Engineer: The target is a DUF2255 family protein from Actinomycetes: MEIATTAWTKDELDAFERVSEIRVAGARRDGSLRSWRIVWHAVVDGQLLVRSVNGPEAQWYVGVLRQLRGGVAWDGEERDVAFVLDDSLDDELDAAYVARYGNGAPTRRLNAEPARGTTLRVDAR

The starting minibinder is: MSEEEKKRLAEIMAKIPERVKEKAKELGISESDEEYQDLFEEYLEEVGKKYGLSGLELIEFALDLSSSAEGDPELERNAQSFINAFFN

Backbone model:
């Protein structure tokens, strides 16, 4: 079932470009949020994208996949979001991660399996 | 950084999750609270100061060690222990 979403504002996208990391949490069935976890992100074509550096078995990622909704937090701001499994910008995201974090081992891990197969688009609600 | 310093730092980092858990219990902070992650970051910054590294650089250090096929198994195990706890 599709969740109603809206575009990120310019101010929000600018903030995502400035911050080095954001926090995400999946929602439970009753709407409460699971644990917050720091993730590495990038903005591509106005879309907020994340991967799980520790792969698809990380508990935050498993939790997100249960309802595909939750929250994102940055710089004391918090917003409800929907998560979408979306690999359509993976090549661009590879490049965006390199631009944000350099091409050391952490970025190479994000850009390789199994992390590369975990890409989520994060849509504002 | 020398190999001995890397071993010491990895050992210290592997203990951070337990220190965070103990401090959170003392403060009444649940593992699901955002404050729990704040404690993690505080301990990372504290450790990083001793080595001239930021919290982000410590995370990169642990990911590098946990990704190395040629590393010392104990170093890899300690780094991965931190990574598992921090990114779980």

Analyst: All structures and binding outcomes here are computational predictions, and none has been measured.

Engineer: Does L63→F weaken or strengthen association with the target?

Analyst: It is predicted to strengthen it, and becomes the running best. In the binder's third helix, L63 rests against target V53, P106 and R109. Phenylalanine keeps those contacts and reaches target A105, so the larger ring probably covers this mostly nonpolar patch better.

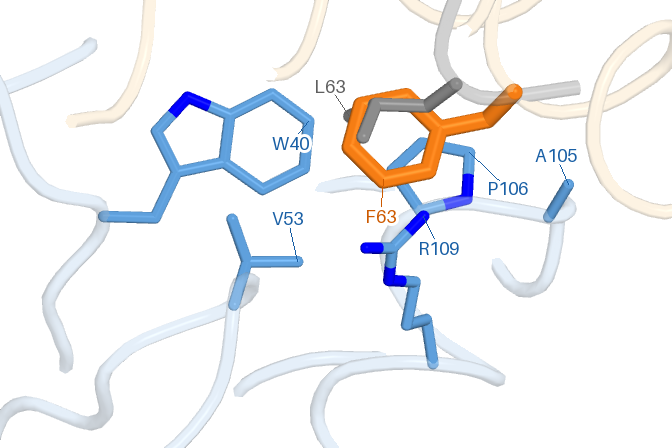
L63→F near target V53, A105, P106 and R109, with the old side chain gray, the new one orange and target residues blue. These views use one predicted model apiece and draw its polar contacts as dashes; the discussion ignores those that don't recur across predictions.

Engineer: Would S81→T + F86→H disrupt binding?

Analyst: No, predicted binding improves, and both carry forward. In the binder's fourth helix, position 81 makes no lasting contact either way. F86 lies against target I38, whereas histidine only grazes target E21, R37 and I38. The contacts don't explain the gain, and neither substitution can be credited alone.

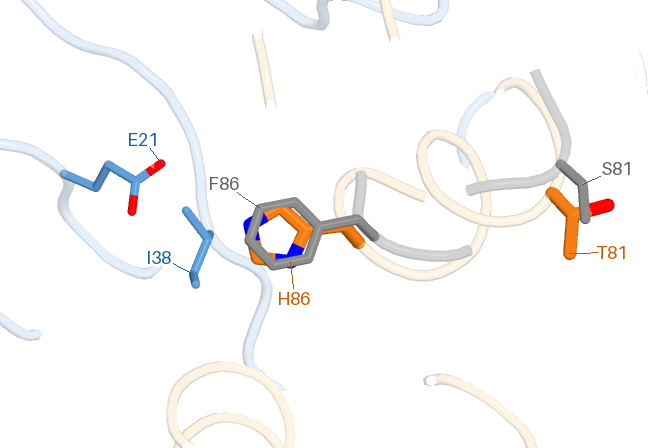
S81→T + F86→H, with target E21 and I38.

Engineer: Would ordering F63→L + N88→R give me a better binder?

Analyst: No, a far worse one by prediction, so the running best stands. The pair removes the ring at 63 and replaces the terminal asparagine, which hydrogen-bonds to target N54. No reliable bound arrangement emerges, so the new contacts are unknown.

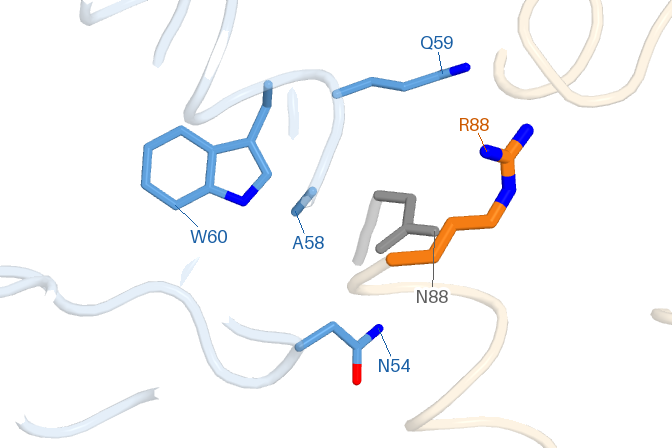
N88→R, with target N54, A58, Q59 and W60.

Engineer: Is S67→E better, worse or the same as the running best?

Analyst: Better in the model, and it is kept. The third-helix serine only brushes target A105 and R109. Glutamate is longer and negatively charged, and its new salt bridge with R109 likely explains the gain.

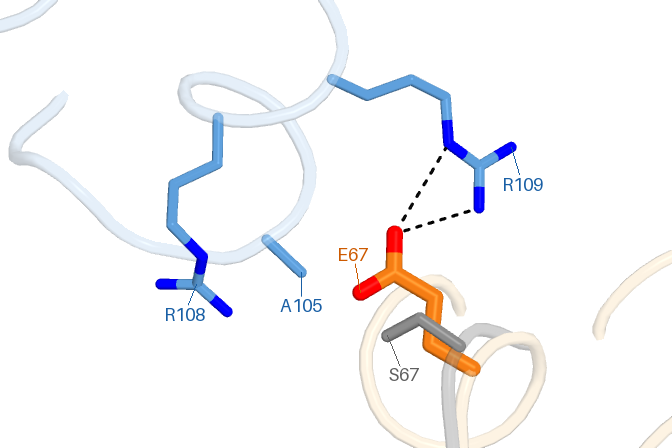
S67→E, with target A105, R108 and R109.

Engineer: Explain briefly how E60→L changes binding.

Analyst: It sharply erodes predicted binding and is dropped. Both side chains sit against target P106 from the third helix, so that contact doesn't explain the loss. The missing acid may matter, and binder N88 also loses its hydrogen bond to target N54.

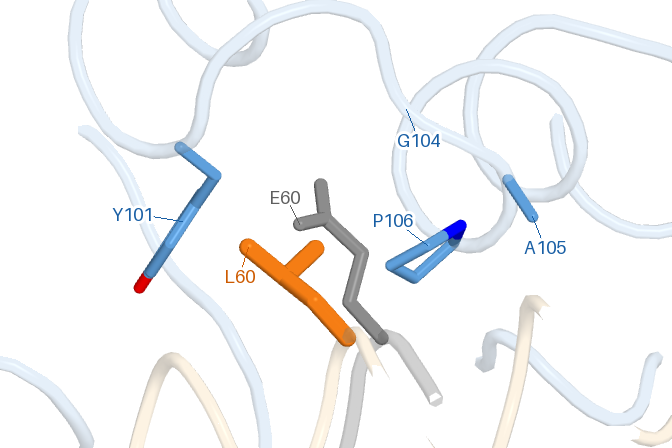
E60→L, with target Y101, A105 and P106.

Engineer: True or false: relative to the running best, N88→R would favor binding.

Analyst: False; it is expected to disfavor binding heavily, so N88 stays. Asparagine hydrogen-bonds to target N54, touches A58 and pairs its backbone with target Q59 and W60. Arginine keeps only the Q59 bond and lies against target R37, where like charges probably repel.

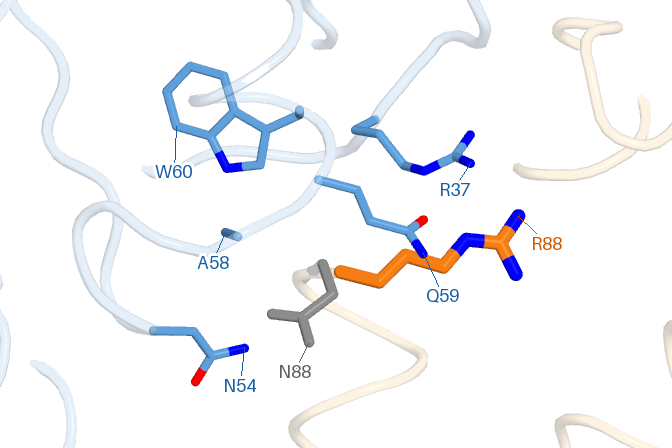
N88→R, with target R37, N54, Q59 and W60.

Engineer: Does E60→M weaken or strengthen the association?

Analyst: It greatly weakens the modelled association and is discarded. Methionine leaves target P106 for W40 and Y101, and the binder shifts, pulling its S32 off target S35. With two hydrophobic replacements faring badly, I infer that this position prefers an acidic or polar group.

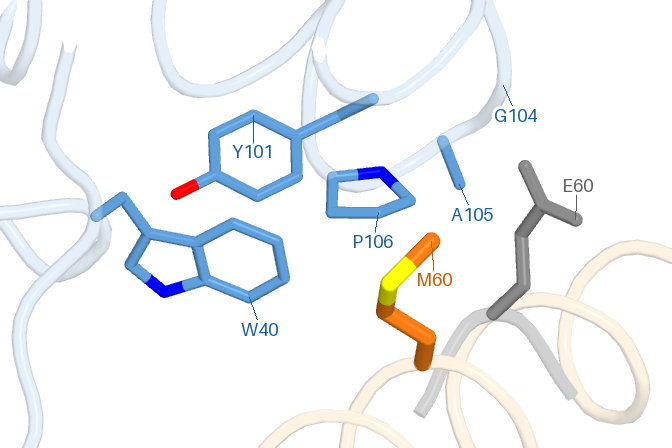
E60→M, with target W40, Y101 and P106.

Engineer: Would I83→L disrupt binding?

Analyst: Yes, severely in the prediction, so I83 remains. This fourth-helix isoleucine just skims target N54. With leucine, the backbone hydrogen-bonds to N54, but binder S32 loses target S35 and binder F63 loses target A105. The different branching may alter how the helices sit.

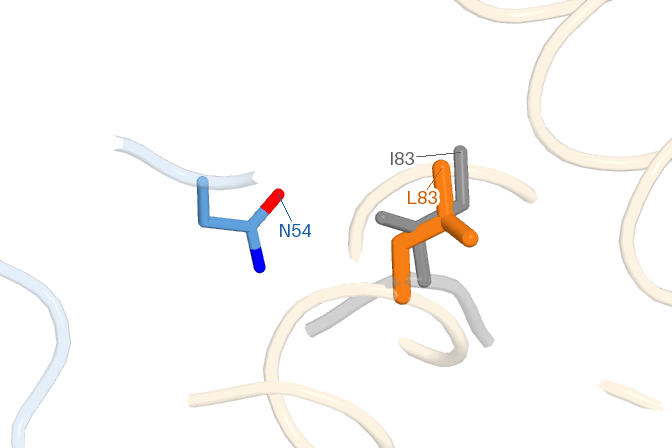
I83→L, with target N54.

Engineer: Would ordering E60→D + H86→M give me a better binder?

Analyst: Yes, a better one by prediction, and it becomes the running best. Aspartate keeps the negative charge and the contact with target P106. Methionine settles against target I38, which histidine only grazes. That nonpolar pairing plausibly helps, but the substitutions' contributions can't be separated.

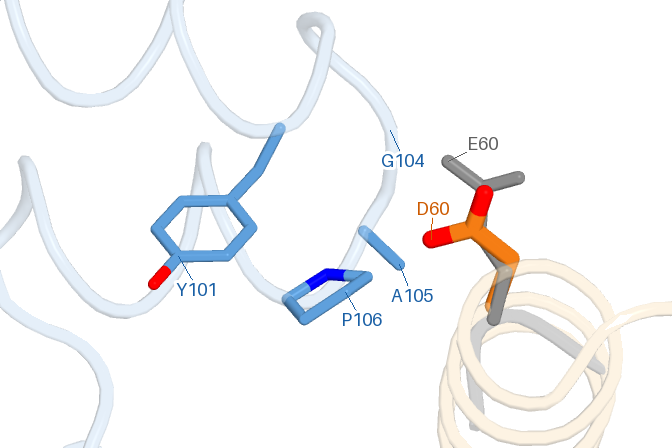
E60→D, with target Y101, A105 and P106.

Engineer: Is P73→E better, worse or the same as the running best?

Analyst: About the same in computed binding, and it isn't adopted. Neither residue at this fourth-helix position makes sustained contact with the target, which fits the lack of effect.

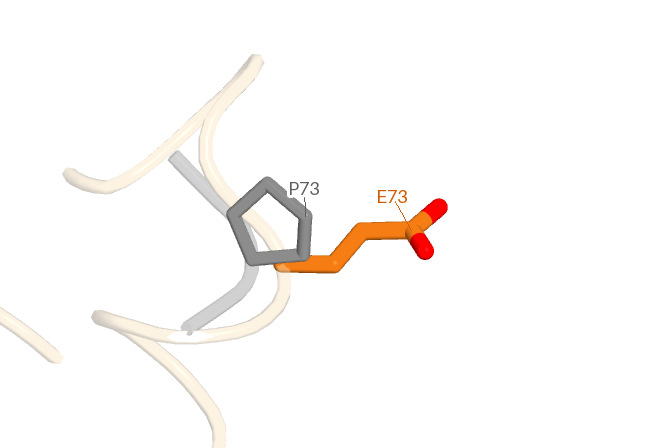
P73→E, with no target residue close enough to draw.

Engineer: How does E41→Q change binding?

Analyst: It erodes predicted binding, so E41 stays. This second-helix glutamate forms a salt bridge with target R23, touches I38 and sits near the like-charged target E21. Glutamine keeps I38 and hydrogen-bonds to E21, but gives up the bridge. Binder E67 also loses its bridge to target R109. The charge pairs seem worth more than the relieved repulsion.

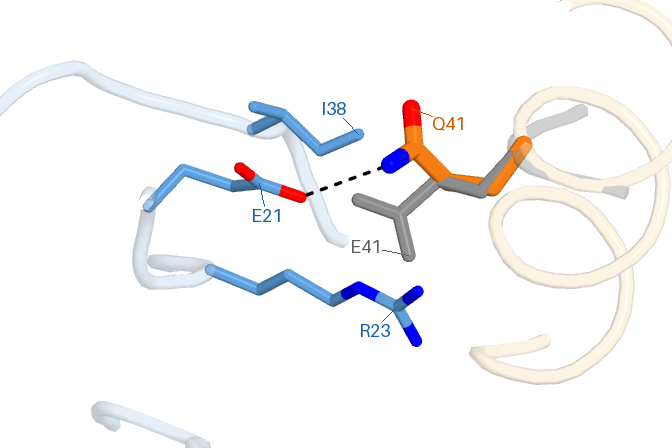
E41→Q, with target E21, R23 and I38.

Engineer: True or false: E41→Q + I83→L would favor binding.

Analyst: False; modelled binding falls steeply, and neither is kept. Q41 again trades target R23 for E21, while L83, like isoleucine, only skims target N54. Binder M86, F87 and N88 lose contacts with target I38, W60 and N54 respectively, suggesting a loosened C-terminal end.

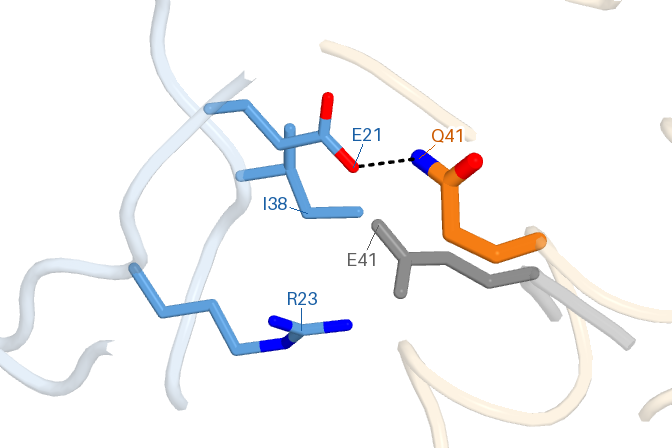
E41→Q, with target E21, R23 and I38.

Engineer: Does I83→L alone weaken or strengthen association in this running best?

Analyst: It is predicted to weaken it greatly, and is set aside. Its faint contact with target N54 is unchanged, yet binder M86 leaves target I38 and binder F87 loses its backbone bond to target W60. The harm again looks indirect.

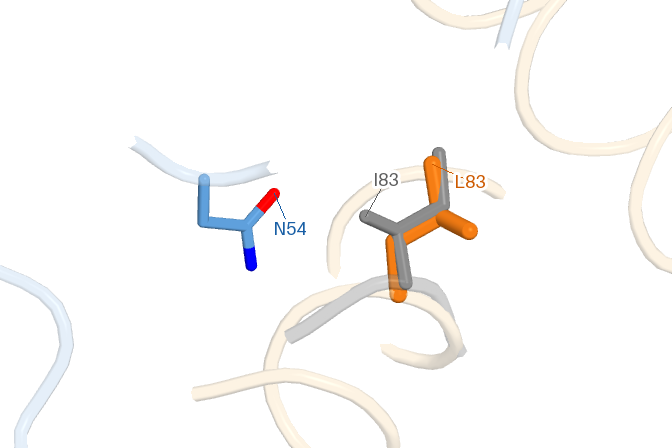
I83→L, with target N54.

Engineer: Would N88→R disrupt binding now that D60 and M86 are present?

Analyst: Yes, predicted binding is badly disrupted, and the running best holds. Arginine again gives up target N54, A58 and W60 and approaches the positive target R37. Binder F87 loses its bond to target W60 too.

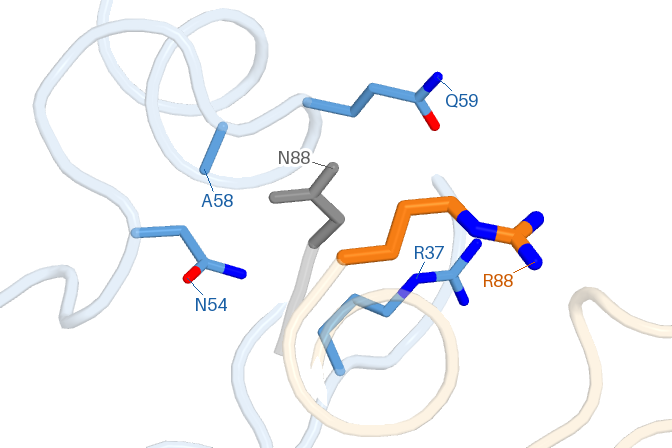
N88→R, with target R37, N54, A58 and Q59.

Engineer: Would ordering E41→Q + M86→F give me a better binder?

Analyst: No, the prediction is far worse, and both are dropped. Q41 forfeits the bridge to target R23, while phenylalanine touches target I38 as methionine does. Some contacts form elsewhere, but binder Q37 leaves target W36 and binder L56 leaves target W40. The loss exceeds that of E41→Q alone, suggesting the rigid ring fits less well here.

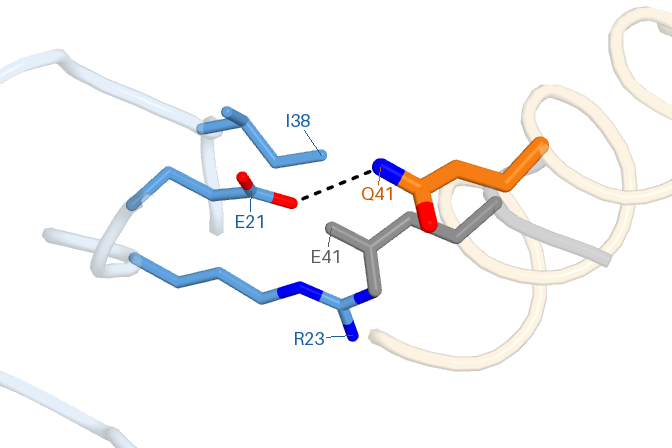
E41→Q, with target E21, R23 and I38.

Engineer: Is A85→G better, worse or the same as the running best?

Analyst: Worse in the model, so A85 is retained. Its slight touch on target R37 disappears, while binder N84 gains a hydrogen bond to target N54. These contacts explain little; glycine may destabilize the fourth helix.

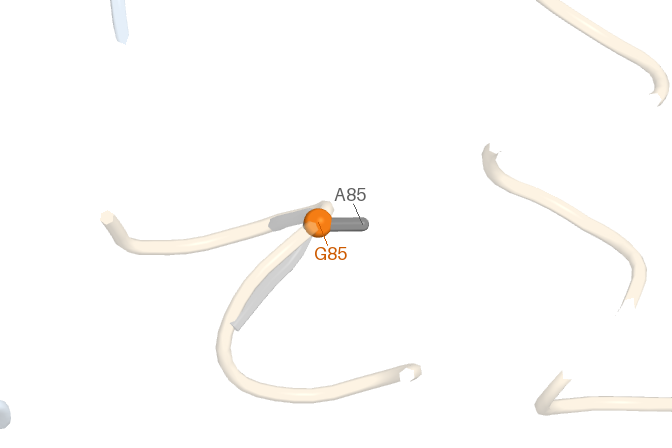
A85→G, with no target residue close enough to draw.

Engineer: Explain briefly how I83→L + N88→R changes binding.

Analyst: It erodes predicted binding drastically, and neither is kept. Both original residues lie by target N54, and each substitution already fares badly alone. Together they yield no dependable bound structure to interpret.

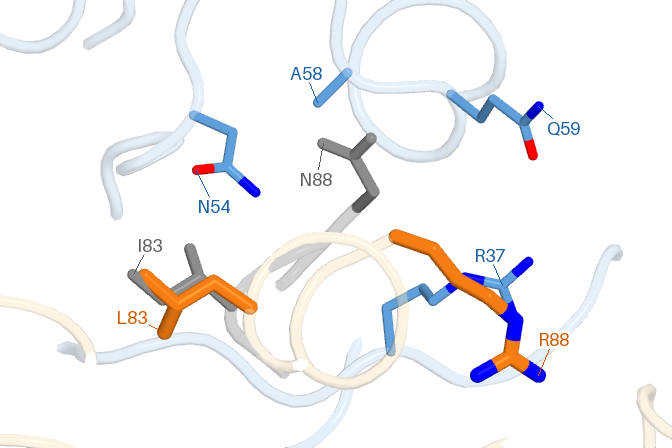
I83→L + N88→R, with target R37, N54, A58 and Q59.

Engineer: Which design is best overall?

Analyst: The one from the ninth trial, predicted to bind far better than the start, with a confidently modelled interface. It carries E60→D + L63→F + S67→E + S81→T + F86→M: MSEEEKKRLAEIMAKIPERVKEKAKELGISESDEEYQDLFEEYLEEVGKKYGLSGLELIDFAFDLSESAEGDPELERNAQTFINAMFN

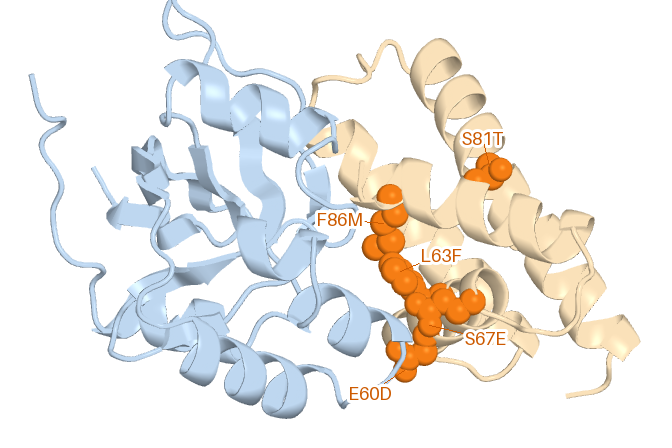
The final complex, with the target pale blue, the binder pale orange and side chains that differ from the start as orange spheres.

Engineer: What does this target want from a binder?

Analyst: The predictions favor acids facing its arginines: binder E34, D38 and E41 around target R23, and binder E67 at target R109, which also hydrogen-bonds to binder S66. They favor an aromatic ring at binder 63 over target V53, A105 and P106, with an acid at binder 60 beside P106.

Further nonpolar contact comes from binder L56 and I59 on target W40, and binder F87 on target V53. Methionine at binder 86 appears to suit target I38, though it is never introduced alone. At the binder's tip, the predictions favor N88, bonded to target N54, Q59 and W60.

They disfavor arginine at binder 88, leucine or methionine at 60, and neutralizing E41. They also disfavor leucine at 83 and glycine at 85, so even binder positions that hardly reach the target can matter.